# A nanobody against the helical surface of an acyl carrier protein

A binder to this site had to accommodate charged and greasy side chains at close quarters. The target, an acyl carrier protein from Streptosporangiaceae, presented aspartates and arginines on its helices, mixed with a methionine and a tyrosine and flanked by a short C-terminal tail. Covering such a surface means burying nonpolar atoms without leaving polar groups short of partners.

Target sequence: MQKFTLDDLKRVVGKCLGASEAAELTEESADTPFEKLGLDSLARYEVVTVIQEELRLPIPDDDVDQMATARMVLDYVNGRLAGVAP

Starting nanobody: QVQLVESGGGLVQPGRSLRLSCAASGYTVRLFNNAWYRQAPGKQRELVASIDYEGSTDYADSVKGRFTISRDNGKNTVYLQMNSLKPEDTAVYYCNVGYGNYWGQGTQVTVSS

Residues are numbered sequentially along each chain, not by an antibody scheme. All structures and binding outcomes were computed, and none was measured. Each mutant was made from the best design so far and compared with it.

## The CDR loops and the target's helices

The first mutant combined L31Y in CDR1 with Y53W in CDR2, and predicted binding was greatly reduced. Binder Leu31 had rested against target Asp63, Gln66 and Tyr76, while binder Tyr53 had hydrogen-bonded to Asp63 and lain against Tyr76 and Arg80. The mutant could not be placed reliably on the target. Larger rings may have crowded this shared patch, but neither edit could be blamed individually.

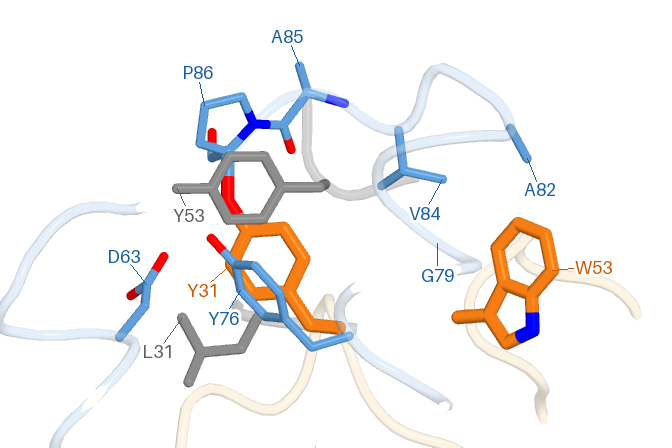
L31Y and Y53W near target Asp63 and Tyr76, with old side chains in gray, new ones in orange and target residues in blue. Throughout, dashed lines are the polar contacts of just the one model drawn; some don't hold up in repeat predictions, and the text doesn't count them.

L31I together with Y99T in CDR3 gave a better predicted binder, and both edits were carried forward. Binder Ile31 kept the leucine's partners. Binder Tyr99 had contacted target Asn78 and Gly79, with a hydrogen bond to the Asn78 backbone, whereas Thr99 lay against target Asp75 and hydrogen-bonded to it. Binder Thr28 also settled against target Gln66. The contributions of the two edits could not be separated.

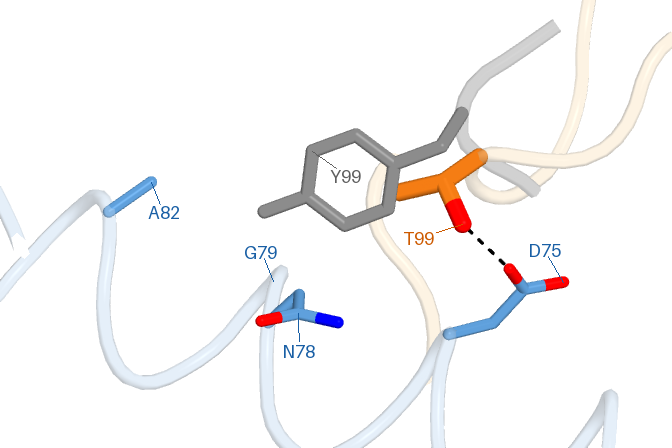
Y99T beside target Asp75, Asn78 and Gly79.

F32S, in CDR1, was computed to be strongly unfavorable. Binder Phe32 had covered target Met72, Asp75 and Tyr76, but serine made no persistent contact, and binder Thr99 lost its packing against Asp75. A small polar side chain probably left the methionine and tyrosine surfaces uncovered.

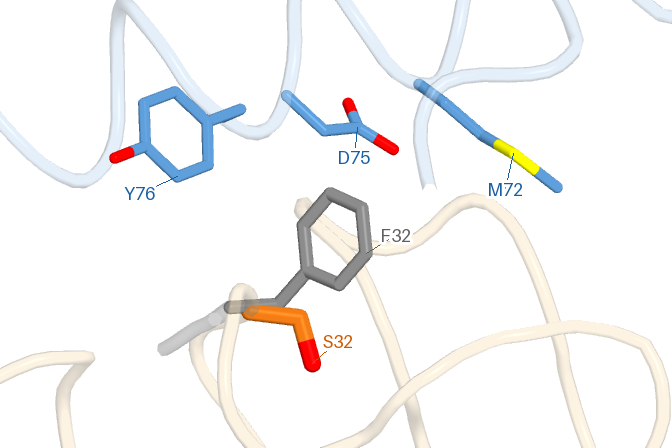
F32S facing target Met72, Asp75 and Tyr76.

With I31K, predicted binding was sharply reduced. Binder Ile31 had fitted against target Asp63, Gln66 and Tyr76, and the lysine mutant had no dependable binding orientation. Although Asp63 offered an opposite charge, the position appeared to suit a compact hydrophobic group, perhaps because burying lysine's charge was too costly.

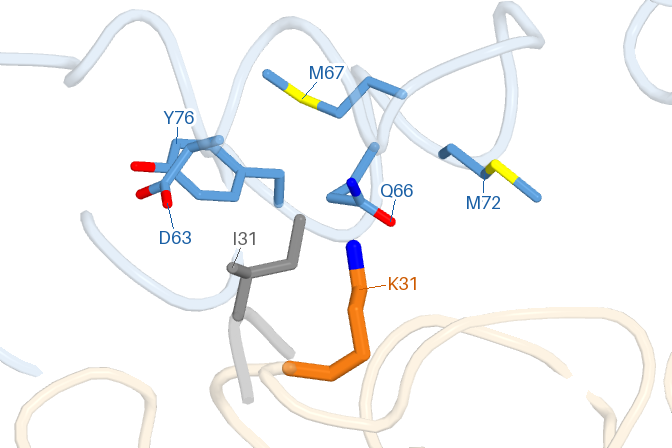
I31K, laid onto the earlier design's pose, near target Asp63, Gln66 and Tyr76.

The Y53Q mutant was a much poorer predicted binder. Binder Gln53 hydrogen-bonded to the backbone of target Tyr76 and Arg80 and touched Gly79 and Arg80, but gave up the tyrosine's bond to Asp63 and its packing against Tyr76. Binder Asn33 also lost a hydrogen bond to the Gly79 backbone, and Thr99 its packing against Asp75. The new bonds apparently could not replace a ring that reached across to Asp63.

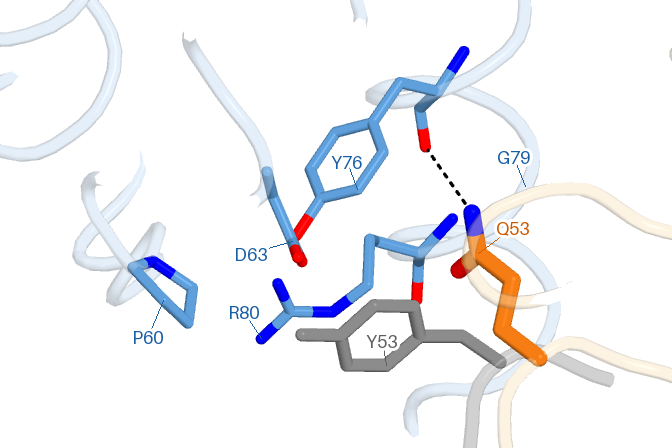
Y53Q among target Asp63, Tyr76, Gly79 and Arg80.

T99R reduced predicted binding. Binder Thr99 had hydrogen-bonded to target Asp75, while Arg99 lay along Asn78 and Gly79 and formed no salt bridge with the aspartate. The long, flexible side chain seemed to surrender polar contacts without gaining enough in return.

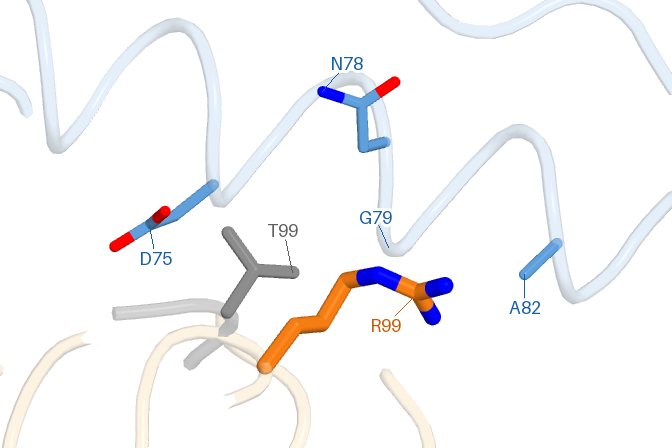
T99R near target Asp75, Asn78 and Gly79.

## CDR1 and the target's Met72 patch

Combining Y27K and F32Q in CDR1 was computed to be highly unfavorable. Both original binder rings had lain against target Met72 and Asp75, with Tyr27 hydrogen-bonding to Asp75 and Phe32 also reaching Tyr76. Without them, the modelled complex was unreliable. The result agreed with F32S, but did not isolate either edit.

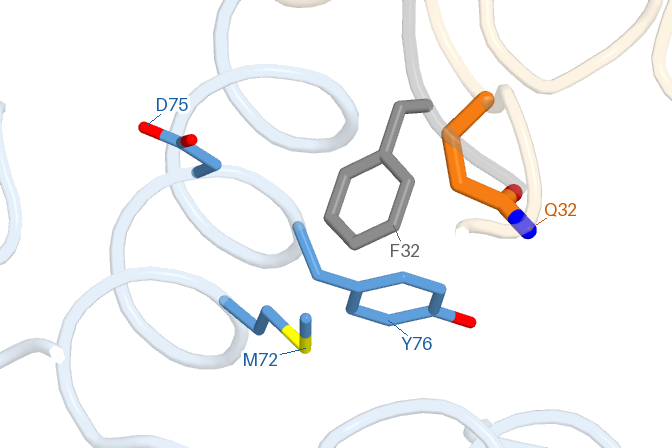
F32Q, laid onto the earlier design's pose, by target Met72, Asp75 and Tyr76.

G26I with Y27F left predicted binding essentially unchanged, and the pair was not kept. Binder position 26 only grazed target Met72, as either glycine or isoleucine. Phe27, lacking the tyrosine hydroxyl, lost the bond to target Asp75 and retained only a marginal contact with Met72. Either both edits were neutral or their effects cancelled.

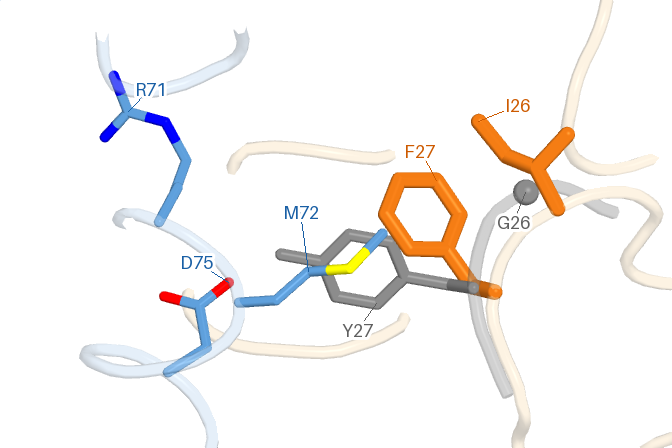
Y27F and G26I near target Arg71, Met72 and Asp75.

## CDR2, CDR1 and the target's last helix

Y53F produced a far poorer predicted binder. Removing the hydroxyl from binder Tyr53 eliminated the hydrogen bond to target Asp63, and the ring kept only its contact with Arg80, no longer meeting Asp63 or Tyr76. The hydroxyl therefore appeared both to satisfy the carboxylate and to hold the ring in place.

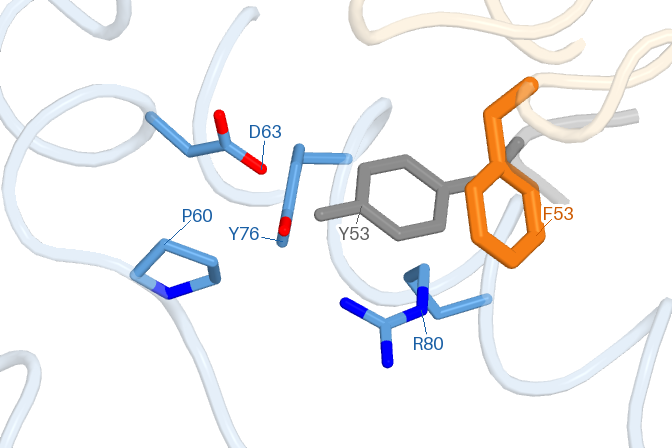
Y53F beside target Asp63, Tyr76 and Arg80.

Predicted binding was about the same after D52A in CDR2, which was not carried forward. Binder Asp52 and its alanine replacement each only brushed target Gly83, suggesting that the carboxylate contributed little. Binder Thr99 lost its packing against target Asp75 without evident cost.

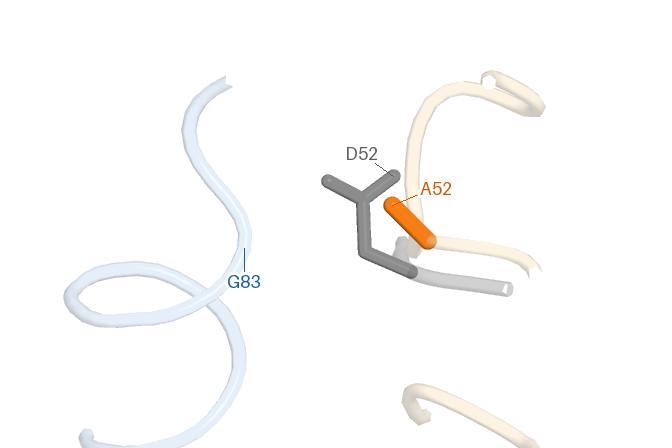
D52A next to target Gly83.

N33G, in CDR1, greatly reduced predicted binding. Binder Asn33 had sat against target Gly79 and hydrogen-bonded to its backbone, and the mutant could not be positioned with confidence. A glycine in a helix leaves the backbone accessible, which probably suited the asparagine amide. Placing glycine in the binder removed that amide and may also have loosened the loop.

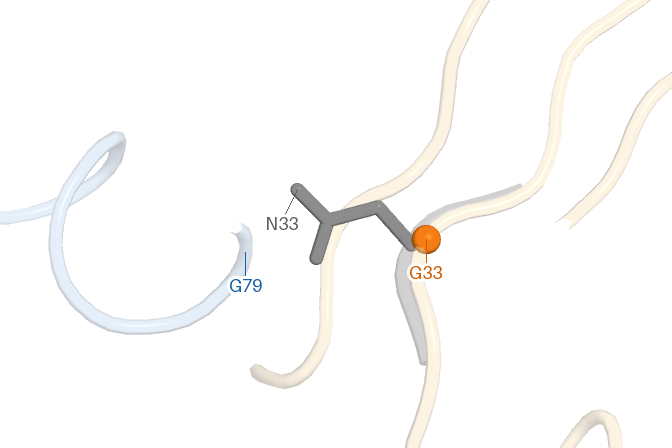
N33G opposite target Gly79.

F32M was computed to be very unfavorable. Binder Met32 touched the same target residues as phenylalanine: Met72, Asp75 and Tyr76. However, binder Tyr53 lost its hold on target Asp63 and Tyr76 and hydrogen-bonded to Arg80 instead. Hydrophobicity alone seemed insufficient at position 32, where a rigid ring may have helped organize the neighboring contacts.

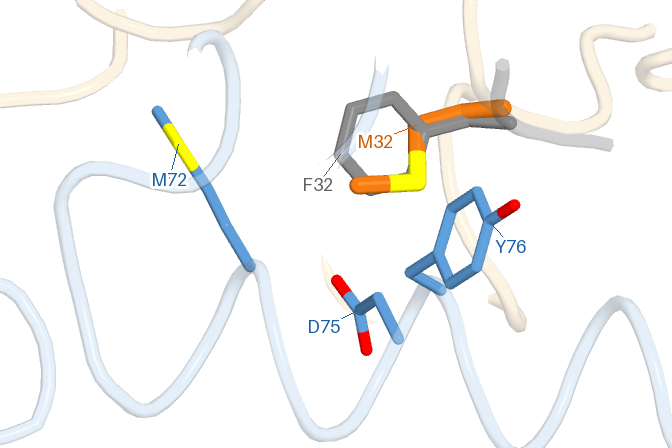
F32M against target Met72, Asp75 and Tyr76.

## The rim of the site and the target's tail

G26I on its own improved predicted binding and joined the best design so far. The contacts did not explain this, since binder Ile26, like glycine, only skimmed target Met72. Reduced loop flexibility was one possibility. The result also suggested that Y27F had offset a benefit in the earlier pair, pointing to some value in the binder's Tyr27 hydroxyl.

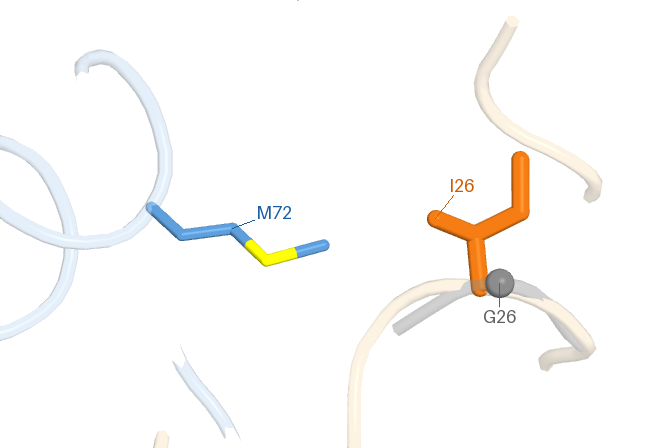
G26I near target Met72.

The mutant carrying D52L and, in CDR3, Y102H was a better predicted binder, and both edits were retained. Binder Leu52 rested on target Gly83, where the aspartate had by then had no lasting contact. His102 only grazed target Arg71, giving up the tyrosine's hydrogen bonds to target Asp31 and Arg71. Binder Arg30 gained a bond to the backbone of target Asp62. The added contacts may have outweighed those lost, but neither edit was tested alone.

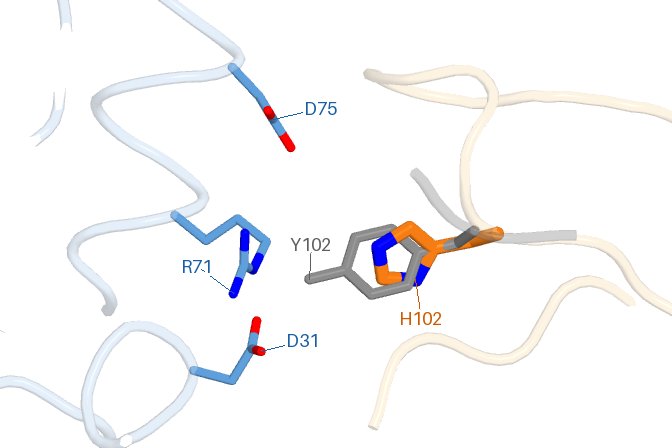
Y102H near target Asp31, Arg71 and Asp75.

T99Y, which restored the starting residue, was computed to be favorable and was kept. In the best design so far, binder Thr99 had only a faint contact with target Asp75. Tyr99 spread across target Lys3, Asp75, Asn78 and the stretch from Ala82 to Ala85. Binder Asn33 gained a hydrogen bond to the target's Gly83 backbone, His102 bonded to target Asp75, and framework Leu47 met target Val84. The broad ring probably helped gather the tail against the nanobody. It reached much farther than in the starting design, so its value seemed to depend on the surrounding residues.

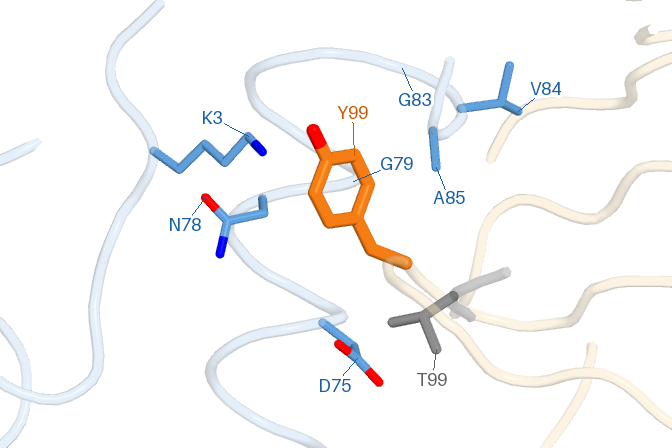
T99Y among target Lys3, Asp75, Asn78, Gly83, Val84 and Ala85.

## Side chains facing the target's helices

Y53E caused a large reduction in predicted binding. Binder Tyr53 had linked target Asp63, Tyr76 and Arg80, and no trustworthy pose emerged with glutamate. Despite a possible pairing with Arg80, the edit removed the ring and put a likely repulsive charge where the hydroxyl had donated a hydrogen bond to Asp63.

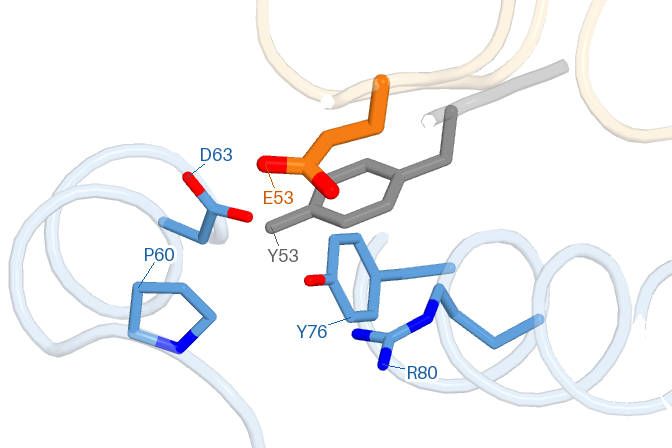
Y53E near target Asp63, Tyr76 and Arg80.

I26V made no appreciable difference to predicted binding, so isoleucine stayed. Both binder side chains merely grazed target Met72. Both are also branched next to the backbone, consistent with an effect on loop shape, though not proof of one.

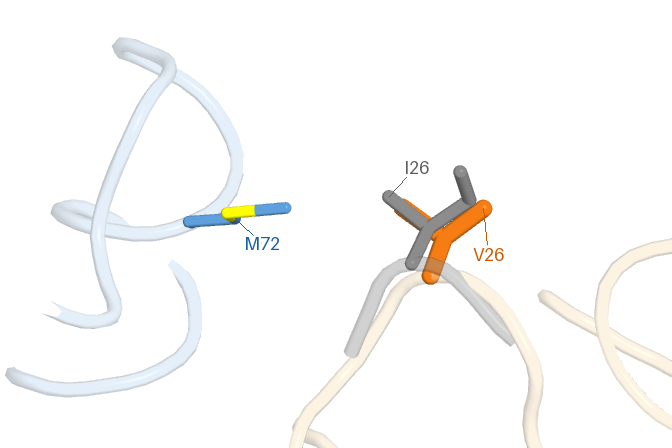
I26V beside target Met72.

The N33S mutant was a substantially poorer predicted binder. Binder Asn33 had hydrogen-bonded to the backbone of target Gly79 and Gly83, whereas serine scarcely reached Gly79. The pose shifted, and the binder lost the contacts of Arg30 with target Asp62, Tyr37 with target Ala85 and Leu47 with target Val84. As with glycine, the smaller residue apparently could not replace an amide that helped align the interface.

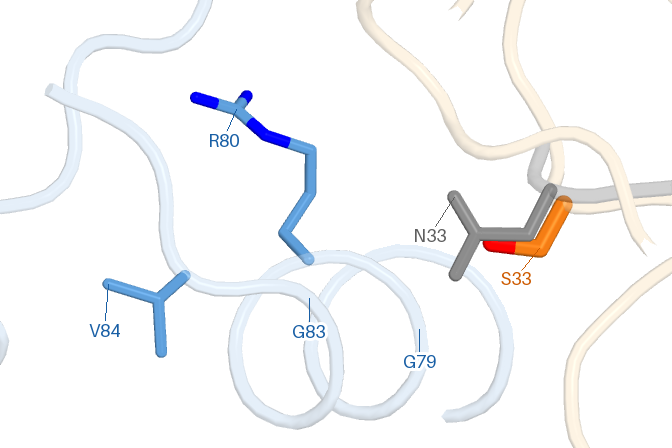
N33S near target Gly79, Arg80, Gly83 and Val84.

## The complete interface

The best design overall was the one obtained with T99Y. It differed from the start by G26I, L31I, D52L and Y102H, and it was a far better predicted binder with a confidently modelled interface.

Final nanobody: QVQLVESGGGLVQPGRSLRLSCAASIYTVRIFNNAWYRQAPGKQRELVASILYEGSTDYADSVKGRFTISRDNGKNTVYLQMNSLKPEDTAVYYCNVGYGNHWGQGTQVTVSS

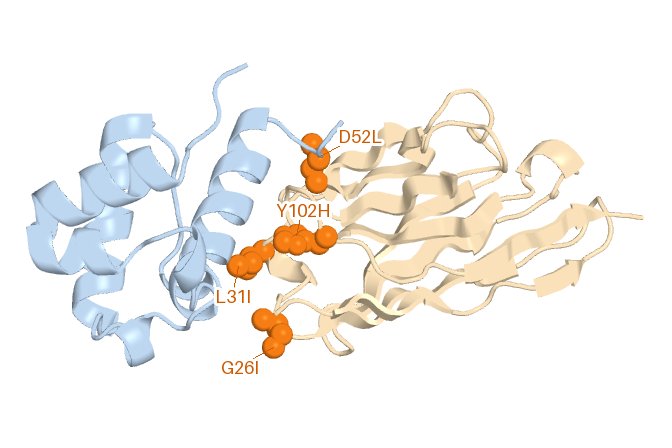
The final complex, with the target in pale blue, the binder in pale orange and side chains that differ from the start as orange spheres.

The predictions favored a closely fitted core around target Tyr76. This called for a branched hydrophobic residue at binder position 31, a phenylalanine ring at 32 over target Met72, and a tyrosine at 53 whose hydroxyl reached target Asp63. Asparagine at binder position 33 was preferred for bonding to the target backbone at Gly79 and Gly83.

Around that core, the models favored binder Tyr99 against the target's tail once the other edits were present, and tentatively Tyr27 bonded to target Asp75. Isoleucine or valine suited binder position 26, while Leu52 and His102 were supported only as a pair. Binder Thr28 and Arg30 made polar contacts with target Gln66 and Asp63, and framework Tyr37, Leu47 and Ser50 met the tail, although none of these was varied.

The predictions argued against shrinking binder residue 33, replacing the ring at 32 or removing the hydroxyl at 53. They also disfavored the charges tried at binder positions 31, 53 and 99, even with an opposite charge nearby on the target.